Interviewer: The target is a protein listed under an archaeal 50S ribosomal protein/RNA complex.

Target sequence: MRLIDADKIVEVAEHAYGEWNKAMAAAEGRQINRCFKMQELCKAVKGIADDCPTIDPESLRPTAHWITDSSDSTNVVCSACNAISFAAYNFCPHCGKRMVNTDD

Starting nanobody, numbered sequentially along the chain: QVQLVESGGGLVQPGGSLRLSCAASGFTLSKYHVNWYRQVPGQGLEWVTSIETGGNTYYADSVKGRFTVSRDNPKSTVSLQMNSLKPEDTGVYYCMAVKFGYHAEPHWGQGTQVTVSS

Predicted starting complex, target first:
């Protein structure tokens, strides 16, 4: 899977649109029509980028789960780094993994 | 006679506002894409903003959030509201009307001076 930054694509397309308006100031006839056609391309690129799905970056963070320490009922252990925590936080304070509930 | 005329320029202090108008006579402005450009003496034209026939608007980064372009097709006018003016906005402002087509020939106004100075 390869991720892209759609906001950057929109920024580039909007900049290019403006550049074609600058070129239009010196254009005549068929050159003006070319500028319009290139601007339609800029708008199409923006439309494609706007239609791209947005991914929550937190959903891509590596995961782990808390293991209960039977000898100390207030402590939990990260399954990935084995660090001891006094609470079952949403992220491991030591390794930074997102803590999830695992089934089986 | 085919004519495009800018008006509304003047002297204003930094932070002030002006409203420019671009009025067409002798042709139907509603069929035209309208661009605003500005020029400081000794420099080339800078694109400022555009309004398409369908009403979509586009702005140069230097004016986004401060300038608003609009069109009134029944009156054959395009307006440029300029707020929060800065010294770097000083220049001669031109409107230009152009459409896609076999005879894509632009109509230029003669310009209106905008001066932003304390």
């Amino acid at each position: 899977m390869r991720l892209i930054d759609a906001d950057k694509i929109v920024e580039v397309a909007e900049h290019a649109y403006g550049e074609w308006n600058k070129a239009m100031a010196a254009a005549e006839g068929r050159q003006i029509n070319r500028c319009f056609k290139m601007q339609e391309l800029c708008k199409a690129v923006k439309g494609i980028a706007d239609d791209c799905p947005t991914i929550d970056p937190e959903s891509l963070r590596p995961t782990a789960h808390w293991i209960t320490d039977s000898s100390d009922s207030t402590n939990v252990v990260c399954s990935a780094c084995n660090a001891i925590s006094f609470a079952a936080y949403n992220f491991c304070p030591h390794c930074g993994k997102r803590m999830v509930n695992t089934d089986d | 006679q085919v004519q495009l005329v800018e008006s509304g320029g003047g002297l204003v202090q930094p932070g002030g506002s002006l409203r420019l108008s671009c009025a067409a006579s002798g042709f139907t402005l509603s069929k035209y894409h309208v661009n605003w450009y500005r020029q400081v003496p000794g420099q080339g034209l800078e694109w400022v903003t555009s309004i398409e026939t369908g009403g979509n608007t586009y702005y140069a980064d230097s004016v986004k959030g401060r300038f608003t372009v609009s069109r009134d097709n029944p009156k054959s006018t395009v307006s440029l509201q300029m707020n929060s003016l800065k010294p770097e906005d000083t220049g001669v402002y031109y409107c230009m009307a152009v459409k896609f087509g076999y005879h894509a020939e632009p109509h230029w106004g003669q310009g209106t001076q905008v001066t932003v100075s304390s």

Designer: All structures and binding effects here are computational predictions, with no experimental measurements behind them.

Interviewer: Would the E52D variant hurt the binder's grip on the target?

Designer: Yes, it is predicted to weaken binding. E52, in CDR2, makes a salt bridge with the target's K43 and a hydrogen bond to its Y17. Aspartate keeps the salt bridge but loses the hydrogen bond, probably because it is one carbon shorter. E52 stays.

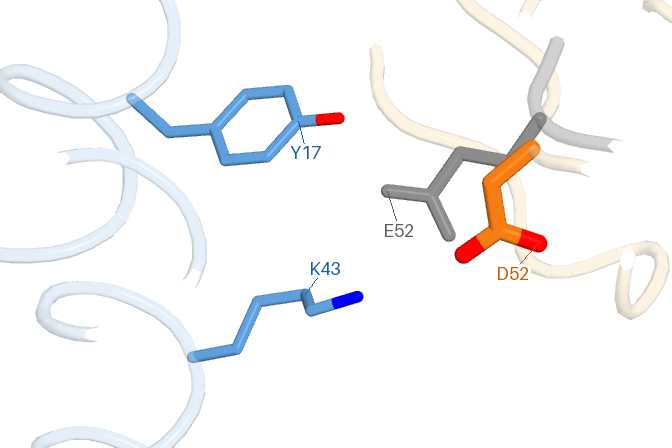
E52D near the target's Y17 and K43, with the old side chain gray, the new one orange and target residues blue. Dashes in these pictures mark polar contacts in a single prediction; the discussion ignores those that don't recur across predictions.

Interviewer: Is the K99R variant a weaker or stronger partner for the target?

Designer: Stronger, the prediction says. In CDR3, lysine only grazes the target's N33 and F36, and arginine brushes those and I32. The binder's neighboring V98 also gains packing against the target's M24, so the benefit may come indirectly, from how the loop settles. K99R joins the parent sequence, our best design so far.

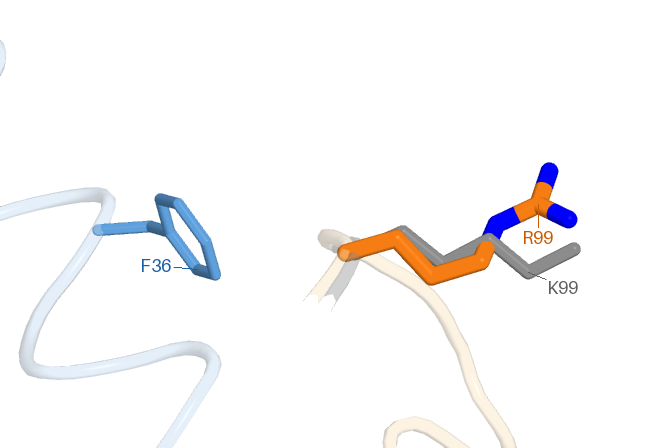
K99R beside the target's F36.

Interviewer: Tell me whether N35L+F100H affects how the binder binds the target.

Designer: It seems to: predicted binding weakens. In CDR1, N35 hydrogen-bonds to the target's N21, whereas leucine only packs against N21 and M24. In CDR3, F100 lies against the target's N33, F36 and K37, and histidine keeps just F36. The binder's L45 gains contact with the target's A25, but its Y37 and V98 lose packing on the target's N21 and M24, respectively. Either mutation could be responsible, and neither is kept.

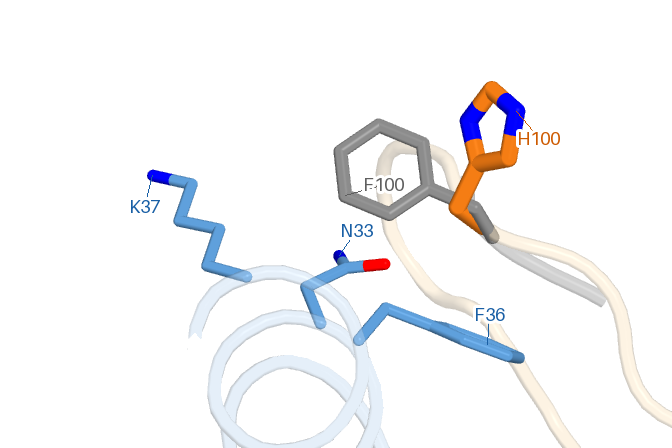
F100H with the target's N33, F36 and K37.

Interviewer: Is N35S+S50L a poorer binder than the parent sequence?

Designer: Yes, it is predicted to be far poorer. The binder's N35 and its CDR2 residue S50 both hydrogen-bond to the target's N21. Serine at 35 has less reach, and leucine at 50 has no polar group to offer. Disturbing both may leave N21 poorly matched, but the variant has no reliable pose in which to check. The parent sequence stands.

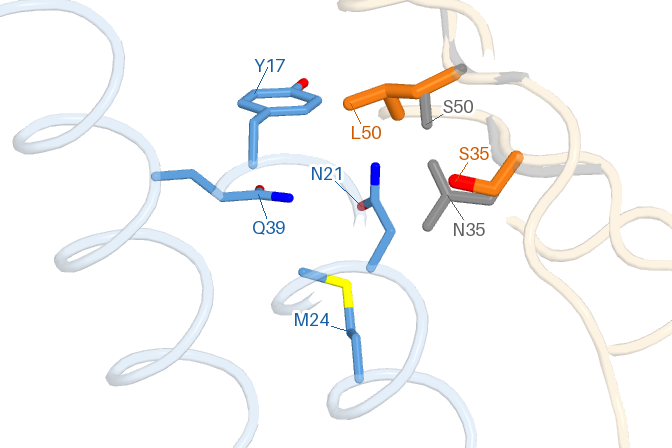
N35S+S50L laid onto the earlier design's pose, with the target's Y17, N21, M24 and Q39.

Interviewer: For binding, is G101D an upgrade or a downgrade?

Designer: A large predicted downgrade. G101, in CDR3, hydrogen-bonds through its backbone to the target's N33. With aspartate, the binder cannot be placed with confidence. A charged side chain may be hard to accommodate where the loop runs so close to the target. We keep glycine.

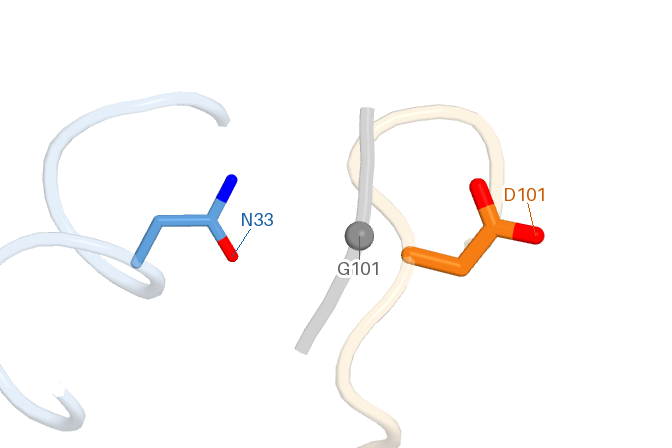
G101D laid onto the earlier design's pose, beside the target's N33.

Interviewer: How does H33D+Y58L change affinity for the target?

Designer: It is expected to lower it sharply. H33, in CDR1, rests against the target's F36, and Y58, in CDR2, against its Y17. The pair removes both binder rings and puts a negative charge where a hydrophobic target ring was being covered. No dependable pose emerges, and I can't divide the blame. Both mutations are dropped.

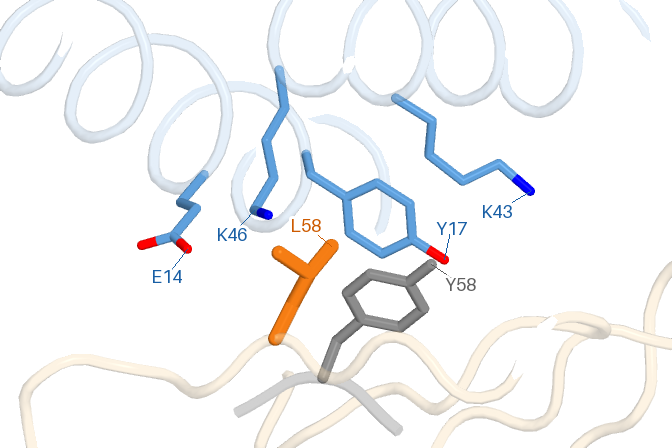
Y58L with the target's E14, Y17, K43 and K46.

Interviewer: Would V98K hurt the binder's grip?

Designer: Yes, badly, according to the prediction. V98, in CDR3, sits in a hydrophobic patch formed by the target's M24, I32 and F36. The lysine variant finds no convincing placement, plausibly because it brings a long, charged side chain into a spot with nothing to balance the charge. Valine remains.

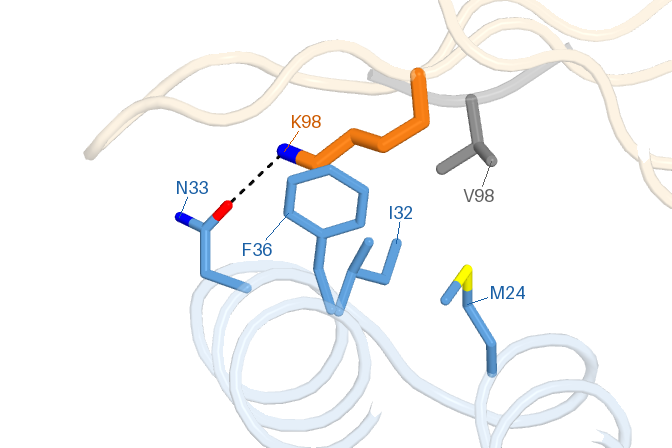
V98K with the target's M24, I32, N33 and F36.

Interviewer: Is E52Y a weaker or stronger partner?

Designer: Much weaker, as modelled, with no trustworthy pose. Tyrosine cannot replace glutamate's salt bridge to the target's K43, and its ring needs more room. Aspartate, which kept the charge, cost less, so I infer that both charge and fit matter here. E52 is retained.

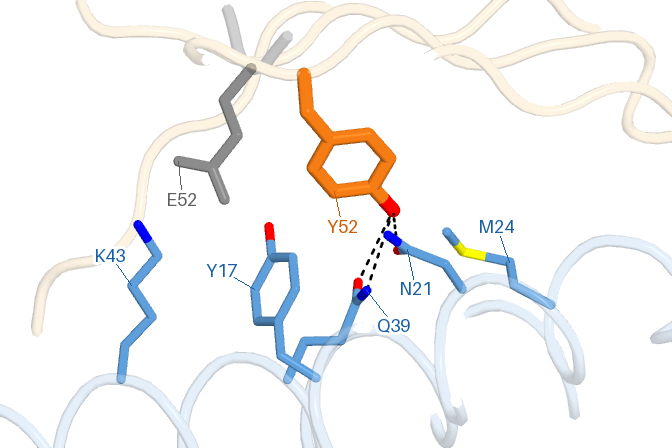
E52Y with the target's Y17, N21, M24, Q39 and K43.

Interviewer: Tell me whether M96L affects binding.

Designer: It seems to: computed binding weakens. M96, at the base of CDR3, packs against the target's M24. Leucine only skims M24 and I32, and the binder's A104 loses its contact with that I32. Both side chains are hydrophobic, so methionine's longer, flexible shape probably makes the difference. We stay with it.

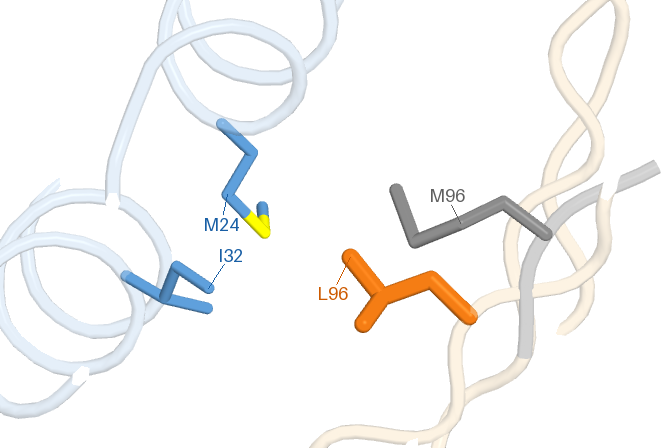
M96L near the target's M24 and I32.

Interviewer: Is Y102F a poorer binder than the parent sequence?

Designer: No, it is predicted to be about equivalent. Neither ring at this CDR3 position makes lasting contact with the target, which would explain why removing the hydroxyl matters so little. The parent sequence keeps Y102.

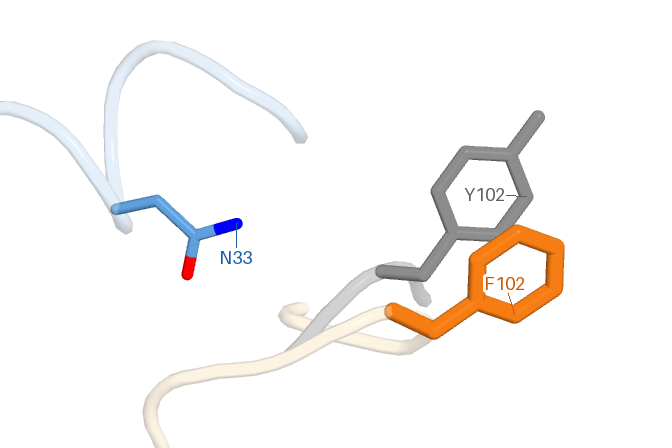
Y102F near the target's N33.

Interviewer: Is S50D+F100Y an upgrade or a downgrade?

Designer: An upgrade in predicted binding. Aspartate at 50 keeps serine's hydrogen bond to the target's N21, and it also packs against and hydrogen-bonds to the target's Y17. The binder's E52 gives up its own bond to that tyrosine. At 100, tyrosine covers the target's N33, F36 and K37 just as phenylalanine did. The visible change centers on position 50, but this step cannot credit either mutation alone. Both enter the parent sequence.

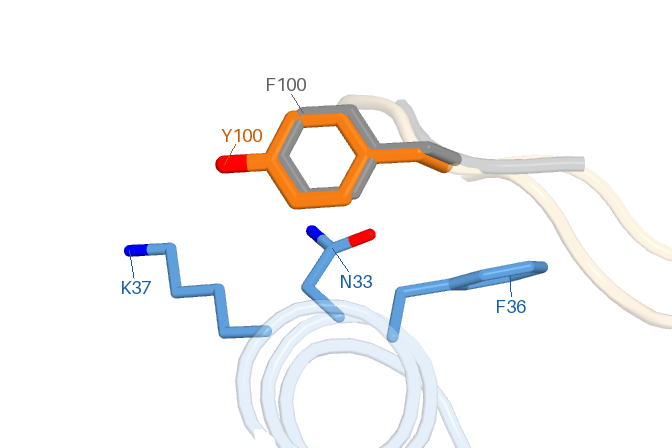
F100Y with the target's N33, F36 and K37.

Interviewer: How does Y58W change affinity?

Designer: It probably raises it, going by the prediction. In the current parent sequence, Y58 contacts the target's Y17 and K43. Tryptophan keeps those and extends to the target's E14 and K46. Its broader ring likely covers more of this helical surface, where the carbon stems of charged side chains offer packing too. Y58W is carried forward.

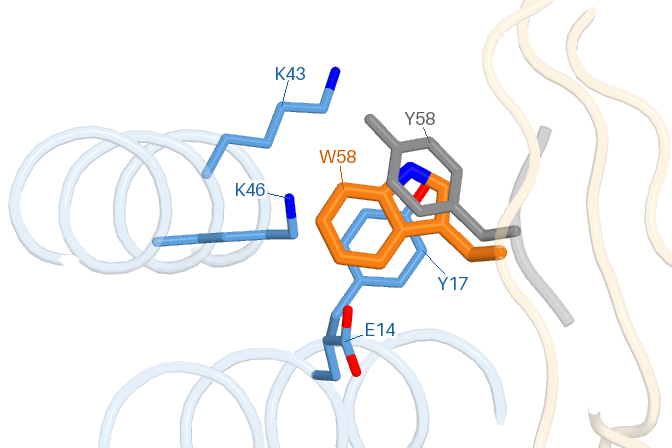
Y58W with the target's E14, Y17, K43 and K46.

Interviewer: Would D50M+W58V hurt the binder's grip?

Designer: Yes, it is predicted to weaken binding greatly. Methionine cannot reproduce D50's hydrogen bonds to the target's Y17 and N21, and valine is too small to span the surface W58 covers. Both losses are plausible causes, though the pose is too uncertain to show what happens. Neither mutation is adopted.

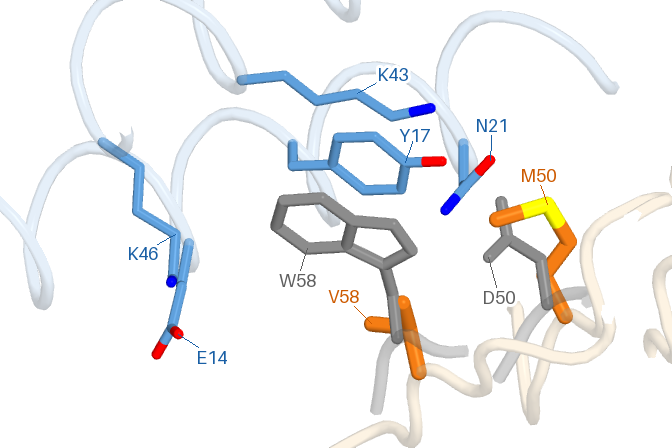
D50M+W58V with the target's E14, Y17, N21, K43 and K46.

Interviewer: Is D50T+E105R a weaker or stronger partner?

Designer: Apparently neither, in the model. Threonine at 50 still packs on the target's Y17 and hydrogen-bonds to its N21. The bond to Y17 passes back to the binder's E52, which also gains packing on the target's K43. In CDR3, E105 only brushes the target's G29 and arginine makes no sustained contact, so that charge reversal seems peripheral. The parent sequence is unchanged.

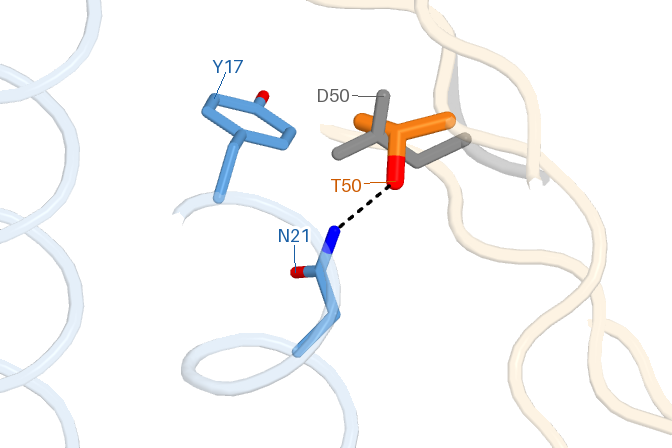
D50T with the target's Y17 and N21.

Interviewer: Tell me whether Y100S affects binding.

Designer: It doesn't appear to, as computed. Serine keeps contact with the target's F36 but loses the ring's packing on N33 and K37. Those extra contacts seem dispensable here, which also cautions against blaming histidine for the N35L+F100H result. With no gain, Y100 stays.

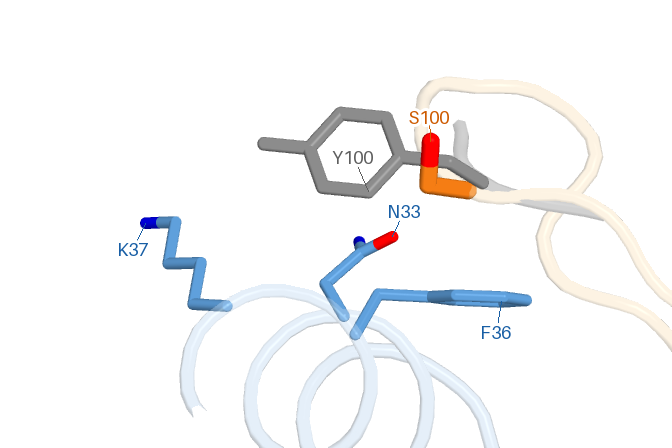
Y100S with the target's N33, F36 and K37.

Interviewer: Is D50Y a poorer binder than the parent sequence?

Designer: Yes, far poorer in the prediction. Tyrosine packs against the target's Y17 and N21 but hydrogen-bonds to neither. The binder's N35 loses its bond to N21 too, while its W58 and V98 lose the target's K46 and M24, respectively. The binder gains W47 packing on the target's K22 and an E52 bond to its Y17, but these don't compensate. The bulky ring probably disrupts the fit around N21, so we keep D50.

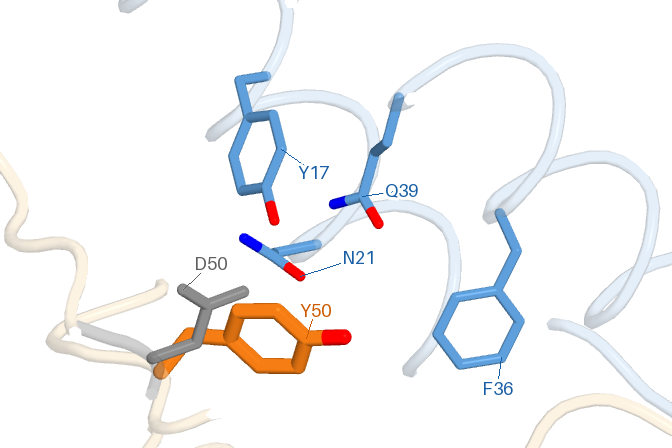
D50Y with the target's Y17, N21, F36 and Q39.

Interviewer: Is D50T on its own an upgrade or a downgrade?

Designer: Neither; it is a predicted sideways move. Threonine again packs on the target's Y17 and bonds to its N21, while the binder's E52 takes over the Y17 bond and packs on the target's K43. This suggests position 50 needs a small polar side chain, with charge optional. It also implies E105R did little earlier. D50 remains.

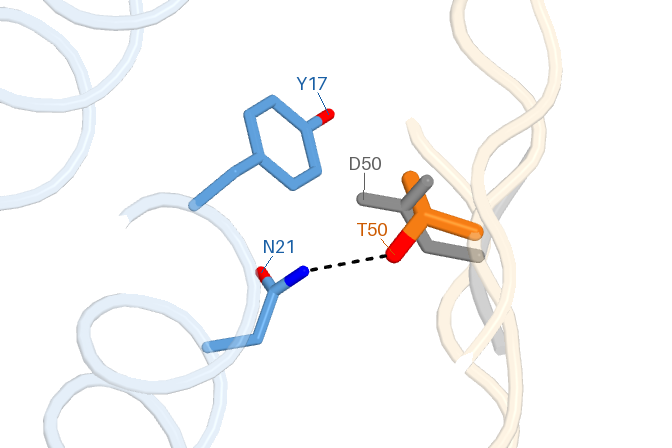
D50T alone, beside the target's Y17 and N21.

Interviewer: How does K31D change affinity?

Designer: It is expected to leave it about unchanged. Neither lysine nor aspartate at this CDR1 position touches the target consistently, so the reversed charge probably has little to act on. The parent sequence keeps K31.

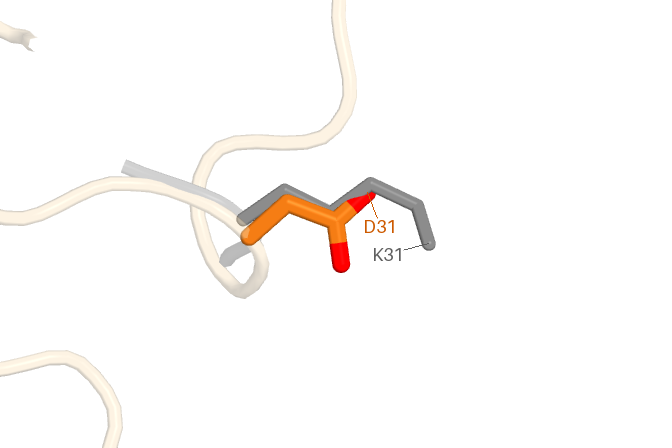
K31D, with no target residue close enough to be drawn.

Interviewer: Would G101P hurt the binder's grip?

Designer: No, predicted binding should hold steady. Proline loses glycine's backbone hydrogen bond to the target's N33 and only grazes that residue. However, the binder's Y102 now makes a backbone bond to N33 and packs on the target's G29 and I32. Meanwhile, the binder's Y100 and A104 lose the target's K37 and I32, respectively. The loop seems to rearrange with gains offsetting losses, so glycine is not indispensable, despite the aspartate result. G101 is retained.

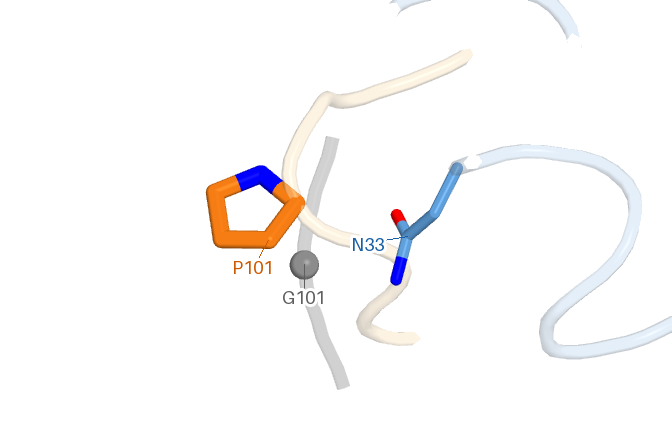
G101P beside the target's N33.

Interviewer: Which design comes out best overall?

Designer: The one carrying S50D+Y58W+K99R+F100Y. It is predicted to bind far better than the starting nanobody, though confidence in its modelled interface is only moderate.

Its sequence: QVQLVESGGGLVQPGGSLRLSCAASGFTLSKYHVNWYRQVPGQGLEWVTDIETGGNTWYADSVKGRFTVSRDNPKSTVSLQMNSLKPEDTGVYYCMAVRYGYHAEPHWGQGTQVTVSS

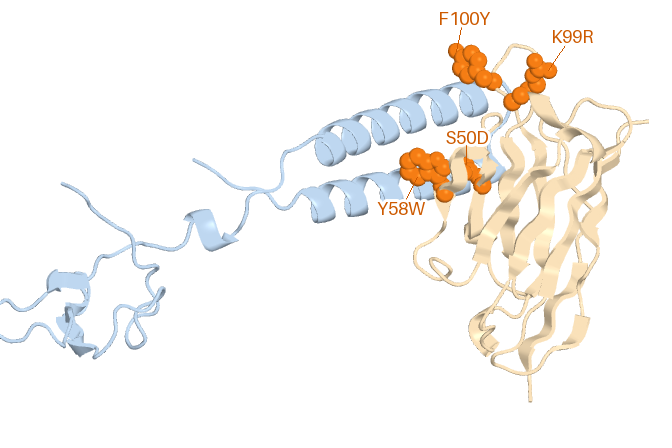
The whole final complex, with the target pale blue, the binder pale orange and the side chains that differ from the start as orange spheres.

Interviewer: What does this target want from a binder?

Designer: Around the target's Y17 and N21, the predictions favor compact polar side chains: aspartate or threonine at binder position 50, supported by N35. They favor glutamate at 52, facing the target's K43, and tryptophan at 58, spreading across its E14, Y17, K43 and K46. Against the target's hydrophobic M24, I32 and F36, they favor the binder's flexible M96 and small, nonpolar V98, with H33 alongside and arginine at 99.

The binder's framework residues Y37, W47 and W108 also line the interface, and its K64 pairs with the target's E14, though no step tests them. Binder positions 31, 100, 102 and 105 tolerate some change.

The predictions argue against bulk at 50, a shorter or aromatic side chain at 52, leucine at 96, lysine at 98 and aspartate at 101. Small aliphatic residues at 58 also look unpromising, although they appear only alongside other mutations.